Q: The target is a CNP1-like family protein from an unclassified Azonexus, possibly just one domain of it, and the binder is a 64-residue helical minibinder.

Target sequence: MTNLGRRLIVAALLAYAGVVHVFAEDDEDYRPGGWQEEEVVFPPMPEEKNLKGFFVSAAVDNRYAVDLASISVGKDGVVRYVLVVDTPGGSRNVTYEGMRCETKEKRLYATGRRDGRWVSSRNVDWERIVDTPPRRQHAALFLEYFCPGATLVLDAEEARNALIQGVHPLNRMR

Starting binder: DIARRKRKAIRQKRQAHIQMRAIVGESEDPEGSYRNPKFRSLFERFQALYDEIEALEAEEAALQ

Predicted complex (target, then binder):
């Protein structure tokens, strides 16, 4: 179907208020091929000076931090970040993760080894974010920092600022 | 229809988010920006769109 046919129909409807709005309204967000994840490139391992701790739950003794230098916001609508979890027993878990505000999902891309190398987790798929043990840290990141009002932060600077301030400004006003 | 309405509401919420951030970025007093009448109007719209999206998601889930 050519643009000529659509233009003729639109021209005929311009004489009617309101109908032009309906006919001229395309679903510009529709993607015929669906969503496609961008290529993932692993960041450098985290440095202590870049770690920013964040609150998860009073019932949990773990310490949770994001590497502020690792944060990116992709055109695919994914915020990506390095998460560091320290247990009371002295164990440290380092993961490179992604989060989709649109679908409320997260994905594990890689786990950091003690020797400083990333081990890819290609077999791990996107998983729904839920606010239940043991996965409360992802709900905290979603609700308080990366997805204010379920809307993705616009860039890495916005995400860093939310973490530095301890809450995203839009959440503070709720 | 639900999916289209949800996508539109998400887009409109993102547009409000962009405008609010622009107001903060142009302000000499970022903490005072929330008292700006235009900012407050955008925030009210942002909250209304959040509620609309939540309602649409509940409707979607009920069809599962």
């Amino acid at each position: 179907m050519t643009n000529l046919g659509r233009r003729l129909i639109v021209a005929a409807l311009l004489a009617y208020a309101g109908v032009v709005h309906v006919f001229a309204e395309d679903d510009e967000d529709y993607r015929p091929g669906g969503w496609q994840e961008e290529e993932v490139v692993f960041p450098p391992m985290p440095e202590e000076k870049n770690l920013k701790g964040f609150f998860v739950s009073a019932a949990v003794d773990n310490r949770y931090a994001v590497d502020l230098a690792s944060i990116s916001v992709g055109k695919d609508g994914v915020v990506r970040y390095v998460l560091v979890v320290d247990t009371p027993g002295g164990s440290r878990n380092v993961t490179y993760e992604g989060m989709r505000c649109e679908t409320k999902e997260k994905r594990l891309y890689a786990t950091g080894r003690r020797d400083g190398r990333w081990v890819s987790s290609r077999n791990v798929d996107w998983e729904r974010i839920v606010d239940t043990p043991p996965r409360r840290q992802h709900a905290a990141l979603f609700l308080e920092y990366f997805c204010p009002g379920a809307t993705l932060v616009l860039d890495a600077e916005e995400a860093r600022n939310a973490l530095i301030q301890g809450v995203h400004p839009l959440n503070r006003m709720r | 229809d639900i999916a289209r309405r949800k996508r539109k509401a998400i887009r409109q919420k993102r547009q409000a988010h962009i405008q609010m951030r622009a107001i903060v970025g142009e302000s000499e007093d970022p903490e005072g920006s929330y008292r700006n009448p235009k900012f407050r109007s955008l925030f009210e719209r942002f909250q209304a769109l959040y509620d609309e999206i939540e309602a649409l998601e509940a409707e979607e889930a009920a069809l599962q």

Where does the binder sit?

A: It mainly covers the target's C-terminal loops and helices, from Pro148 onward, while the start of its first helix reaches an acidic stretch from target Glu25 to Asp29. All structures here are modelled, so every binding effect is a prediction, not a measurement. Each variant is compared with its parent, the best design so far.

Q: Does Arg11Lys + Tyr34Val + Phe43Met + Glu57Asp favour binding or disfavour it?

A: It is predicted to disfavour it. In the parent, binder Arg11 forms salt bridges with target Glu28 and Asp29, Tyr34 and Phe43 rest on target Met173, and Phe43 also meets target Leu170. Binder Glu57 has no steady partner. Losing the aromatic rings may matter, but the variant has no reliable pose to show it.

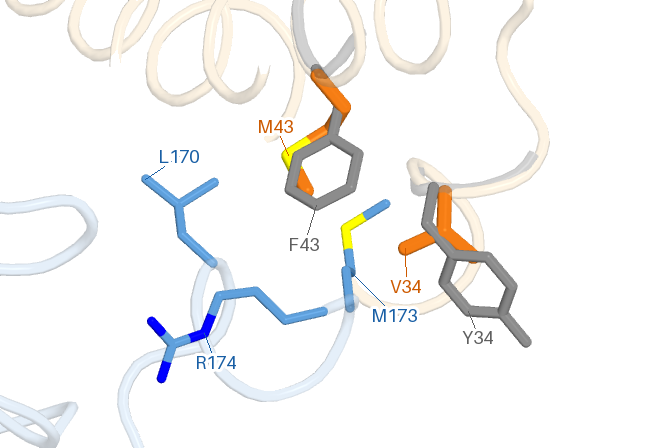
Phe43Met and Tyr34Val laid onto the parent's pose near target Leu170, Met173 and Arg174, with old side chains gray, new ones orange and target residues blue. The close-ups each come from a single predicted structure, whose polar contacts are dashed; the discussion ignores those that don't recur across predictions.

Q: What is the expected outcome of Lys8Glu + Phe39Tyr?

A: Binding is expected to be impaired. Binder Lys8 pairs with target Glu25, so reversing its charge could bring repulsion, while Tyr39 adds a hydroxyl to a ring that lies against target Met173. The pose is again too uncertain to tell which matters.

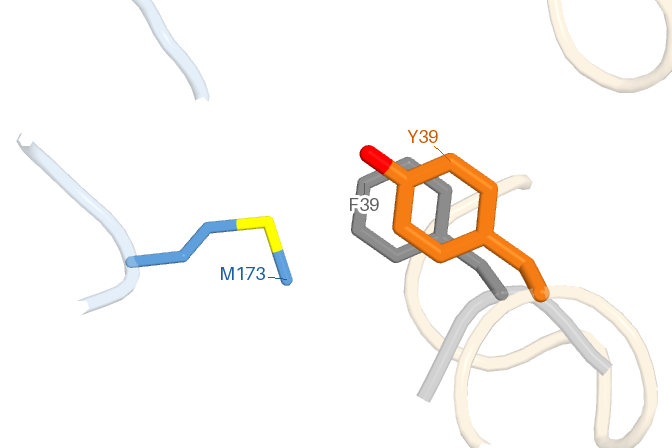
Phe39Tyr beside target Met173.

Q: Is Tyr50Phe worth synthesizing for tighter binding?

A: Probably not; predicted binding is about the same. Either ring on the binder's third helix lies against target Gly149 and Ala150, so the hydroxyl seems dispensable.

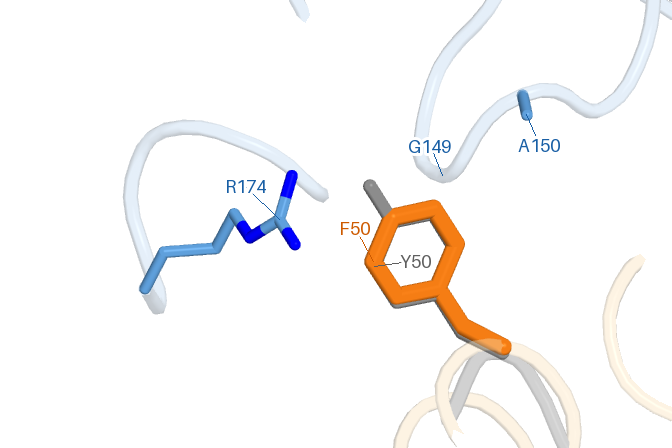
Tyr50Phe with target Gly149, Ala150 and Arg174, the old binder laid onto the new pose.

Q: Does Gln47Phe + Glu59Leu help or hurt?

A: It is predicted to help greatly, and becomes the parent. Binder Gln47, in the third helix, has no lasting contact, whereas Phe47 packs against target Leu170 and Arg174. That arginine also gains packing from binder Phe43 and Tyr50 and a salt bridge with Asp51, though binder His17 leaves Leu170. Position 59 stays off the target, so the new ring is the likelier cause, but it is not tested alone.

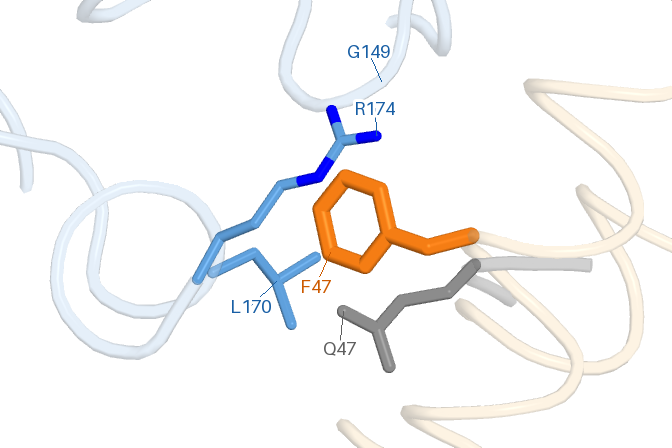
Gln47Phe with target Gly149, Leu170 and Arg174.

Q: What should I expect from Arg7Trp + Arg21Met + Phe46Asn + Phe47Val?

A: Weaker predicted binding. Binder Trp7 gains packing on target Asp29 and Tyr30. Met21 lies against target Leu154, Glu158 and His168, but gives up the arginine's salt bridges to Asp155 and Glu158. Binder Phe46 covers target Pro148, Gly149, Thr151 and Leu170, whereas Asn46 only grazes Thr151, and Val47 loses its hold altogether. The lost rings and charge pairs plausibly outweigh the gains.

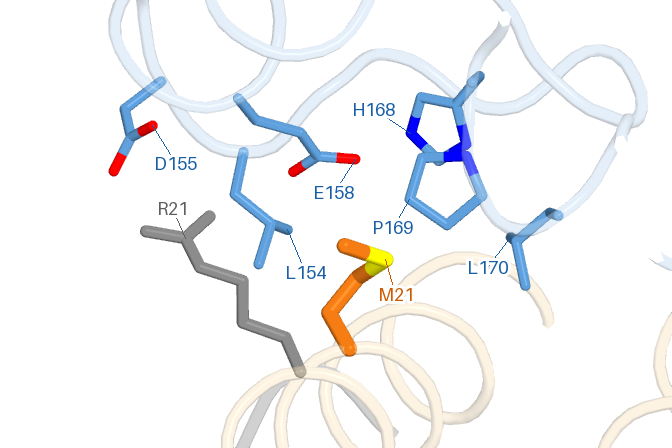
Arg21Met among target Leu154, Asp155, Glu158 and His168.

Q: Is Pro30Trp worth making?

A: Yes, predicted binding is far better, and it becomes the parent. Binder Pro30, in the second helix, has no steady partner, but tryptophan spreads across target His168, Pro169 and Leu170. Its broad ring probably buries surface that proline cannot reach. Nearby, binder Glu28 gains a hydrogen bond to target Asn161, while coming close to the like-charged target Glu157.

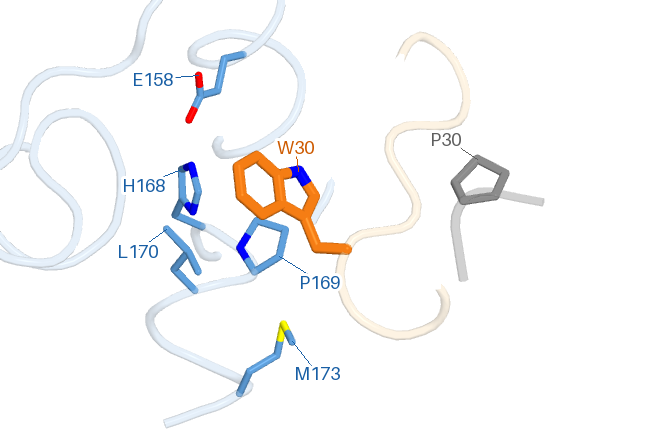
Pro30Trp with target His168, Pro169 and Leu170, the old binder laid onto the new pose.

Q: Does Arg11Lys alone favour binding or disfavour it?

A: Neither, the prediction suggests. Lysine keeps the salt bridge to target Asp29 but drops the one to target Glu28, and binder Arg4 and Arg7 lose their contacts with the acidic stretch. These pairings seem to contribute little.

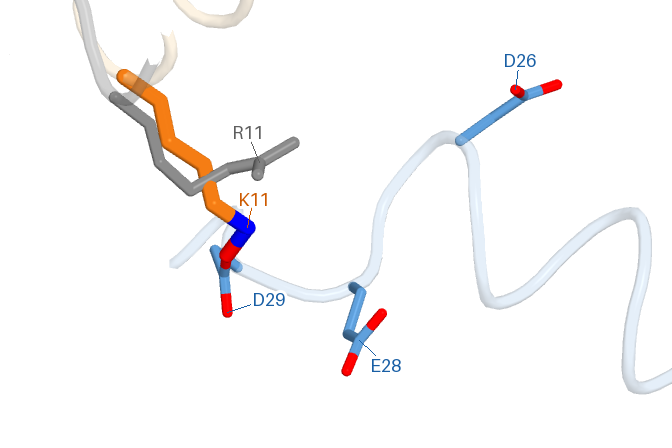
Arg11Lys near target Asp26, Glu28 and Asp29.

Q: How is Phe46Tyr expected to compare with the parent?

A: Its modelled binding is weaker. Binder Tyr46 still touches target Gly149 and Leu170, but trades packing on Pro148 for a backbone hydrogen bond. Both it and binder His17 lose target Thr151, although Lys13 settles against it. This spot may fit a plain phenyl ring too closely to welcome a hydroxyl.

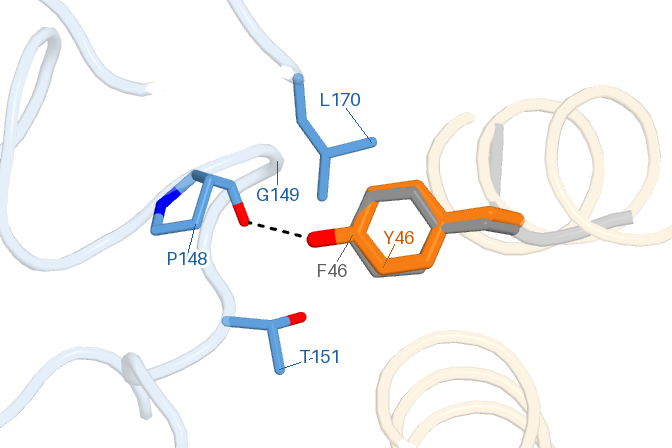
Phe46Tyr with target Pro148, Gly149, Thr151 and Leu170.

Q: Would Arg21Tyr + Glu28Gly + Phe47Met + Ala61Glu be worth synthesizing?

A: No, it is predicted to bind worse. Binder Tyr21 keeps target Leu154 and adds hydrogen bonds to Asp155 and the Glu158 backbone. However, Gly28 in the binder's loop loses the bond to target Asn161, and Met47 keeps target Arg174 but not Leu170. Position 61 stays clear of the target. Either loss, or glycine's flexibility, could be responsible.

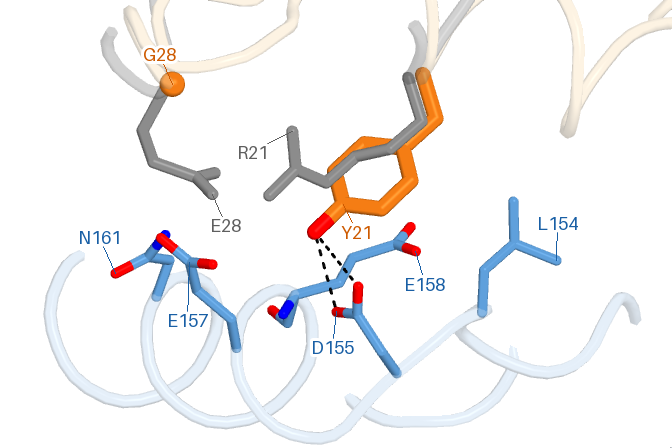
Arg21Tyr and Glu28Gly with target Leu154, Asp155, Glu158 and Asn161.

Q: Is Arg11Ile + Ile18Lys + Met20Leu + Phe46Trp favourable or unfavourable?

A: Strongly unfavourable, as modelled, and the pose moves. Binder Ile11 forfeits the salt bridges to target Glu28 and Asp29, Lys18 puts a charge against target Leu154, and Leu20 only brushes target Leu170, where methionine packs. The bulkier Trp46 loses target Thr151, much as tyrosine does. No single change can be blamed.

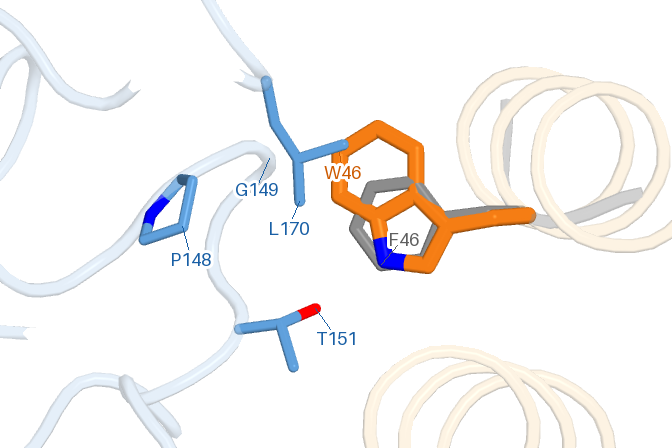
Phe46Trp with target Pro148, Gly149, Thr151 and Leu170, the old binder laid onto the new pose.

Q: What is the expected effect of His17Gln?

A: Computed binding is comparable to the parent's. Glutamine in the binder's first helix keeps the packing on target Thr151 and Leu154, and swaps a hydrogen bond with Glu158 for one with the Leu152 backbone. That looks like an even trade.

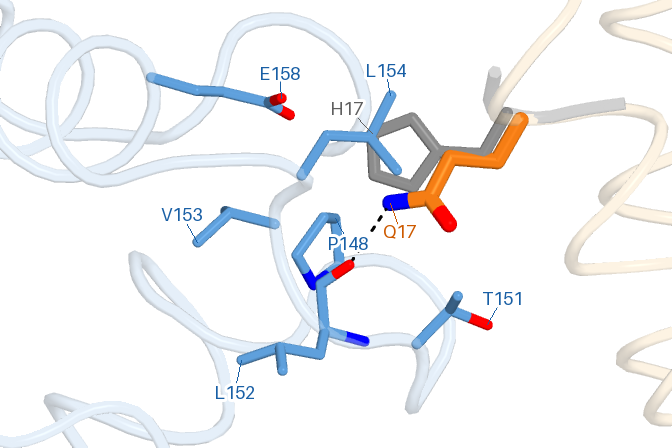
His17Gln with target Thr151, Leu152, Leu154 and Glu158.

Q: For tighter binding, should I make His17Tyr + Glu28Asp + Ser33Asn + Tyr50Phe?

A: Yes, it is expected to bind better, and it becomes the parent. Binder Tyr17 keeps histidine's partners, extends its packing to target Pro148, Val153 and Leu170, and hydrogen bonds to both Glu158 and His168. Binder Phe46 meanwhile leaves Leu170. The shorter Asp28 avoids target Glu157, still touches Asn161 and bonds to Gln165. Binder Asn33 has no steady partner, and Phe50 keeps the same ones. Tyr17 and Asp28 are the plausible contributors, though neither is isolated.

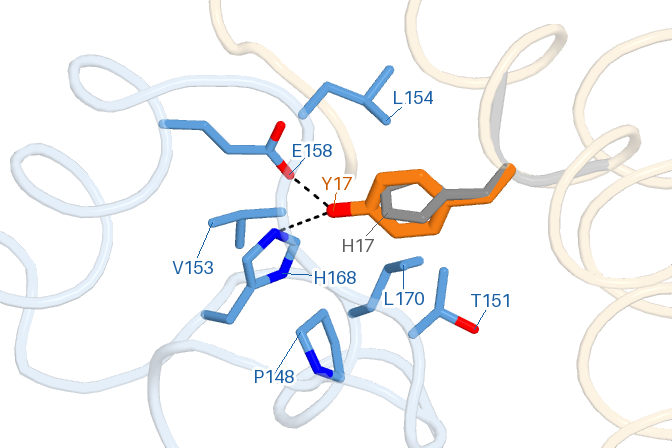
His17Tyr among target Pro148, Val153, Glu158, His168 and Leu170, the old binder laid onto the new pose.

Q: Does Ile10Met + Arg11Lys + Glu31Ala + Phe50Thr strengthen binding or weaken it?

A: It is predicted to weaken it. Binder Met10 packs more fully on target Glu102, and Lys11 pairs with target Asp29, where this parent's arginine has no steady contact. But Ala31 loses the salt bridge to target Arg172, and Thr50 only skims target Gly149 and Arg174, which the ring covers along with Ala150. Those losses probably dominate.

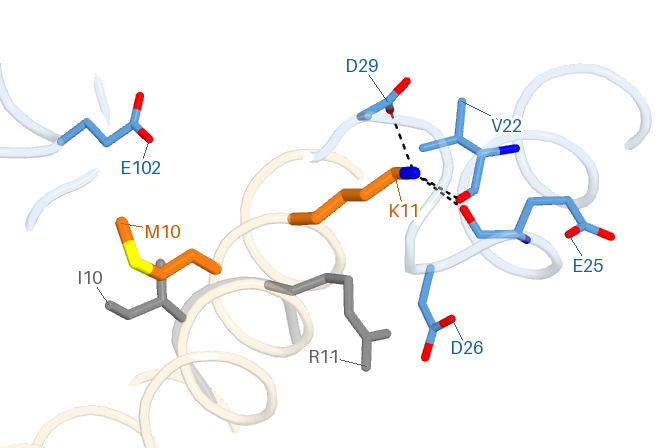
Arg11Lys and Ile10Met near target Asp29 and Glu102.

Q: What do you expect of Met20Val?

A: Modelled binding is impaired. Binder Met20 reaches from the first helix to target Leu170, and valine falls short. The pose shifts, and binder Tyr17 loses target Val153 and Leu170, although Phe46 regains the latter. Methionine's long, unbranched chain seems to matter, which also fits leucine's poor contact here.

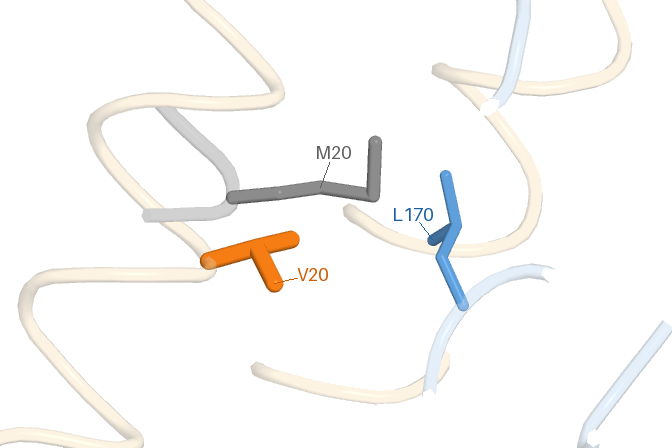
Met20Val beside target Leu170.

Q: Is Gln15Asn worth synthesizing?

A: Probably not; binding looks unchanged in the prediction. Neither amide at this position in the binder's first helix holds onto the target.

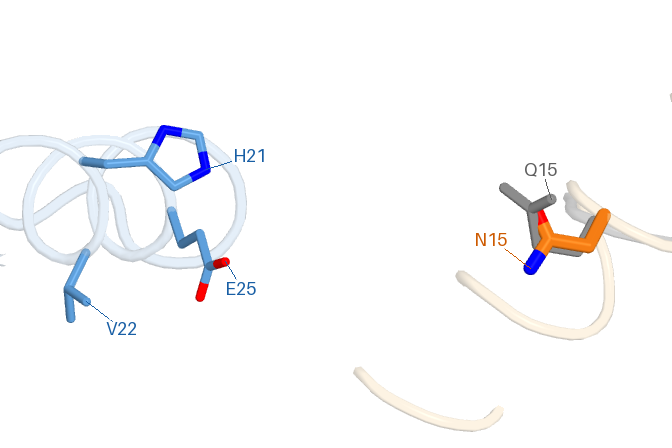
Gln15Asn with target His21, Val22 and Glu25.

Q: Does Tyr17Asp + Asp28Glu + Phe47Tyr + Asp51Glu favour binding or disfavour it?

A: It is predicted to disfavour it heavily. Binder Asp17 retains only target Thr151 from the tyrosine's broad footprint, and Glu28 again approaches the like-charged target Glu157. Binder Tyr47 keeps its packing and adds hydrogen bonds to target Asn171 and the Leu170 backbone, while Glu51 still pairs with target Arg174. Replacing a well-packed ring with a small acid is the likeliest cause, though it is not isolated.

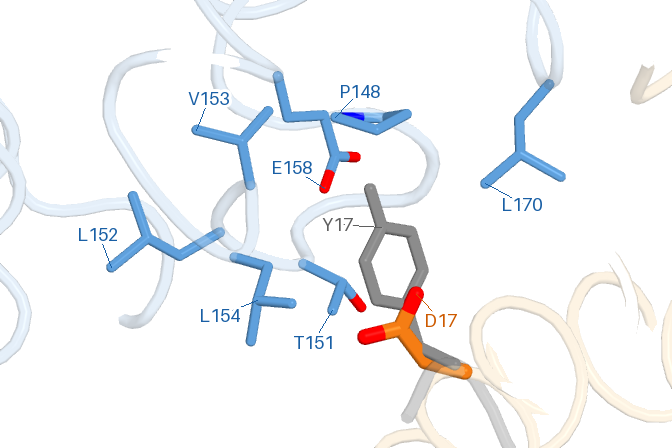
Tyr17Asp among target Pro148, Thr151, Leu154, Glu158 and Leu170.

Q: How should Gln15His compare with the parent?

A: Binding is expected to be similar. Histidine also finds no steady partner, so binder position 15 seems tolerant. Binder Phe50 slips off target Arg174 at no apparent cost.

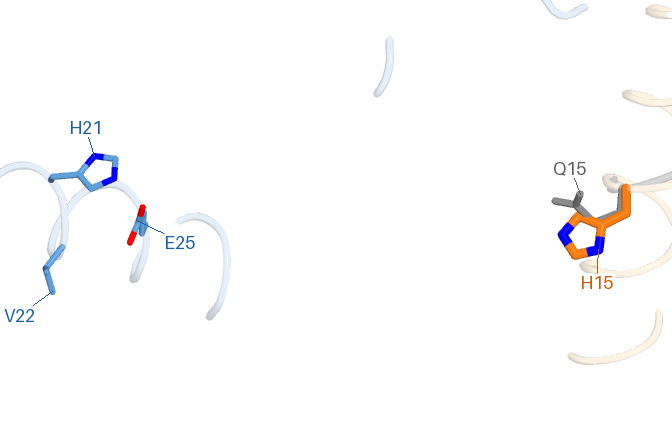
Gln15His with target His21, Val22 and Glu25.

Q: Which design comes out best?

A: The one carrying His17Tyr + Glu28Asp + Pro30Trp + Ser33Asn + Gln47Phe + Tyr50Phe + Glu59Leu. It is predicted to bind far better than the start, with a confidently modelled interface.

Its sequence is: DIARRKRKAIRQKRQAYIQMRAIVGESDDWEGNYRNPKFRSLFERFFALFDEIEALEALEAALQ

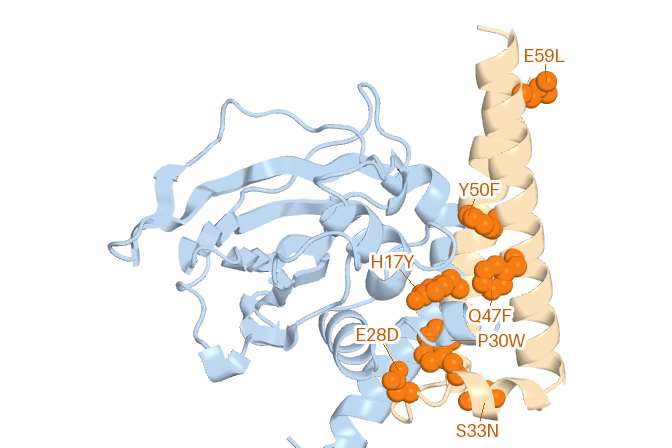
The final complex, with the target pale blue, the binder pale orange and the side chains that differ from the start as orange spheres.

Q: What does this target want from a binder?

A: The predictions favour large, mostly aromatic side chains around target Leu170. Binder Trp30 over target His168 and Pro169 has the clearest support, followed by Phe47 against target Arg174 and Tyr17 reaching target Glu158 and His168. They also favour methionine at binder position 20, phenylalanine at 46 and either phenylalanine or tyrosine at 50. Binder Tyr34, Phe39 and Phe43 cover target Met173, though none is tested alone.

Polar contacts complete the modelled interface. Binder Lys13 bonds to the target's Gly149 to Thr151 loop, Arg21 pairs with target Asp155 and Glu158, and Asp28 bonds to target Gln165. Binder Glu31 and Asp51 meet target Arg172 and Arg174.

The predictions argue against shortening binder Met20 or adding a hydroxyl to Phe46 and, less directly, against small side chains at 17, 46, 47 or 50. Little is expected from changing position 15 or tuning contacts with the target's N-terminal acidic stretch.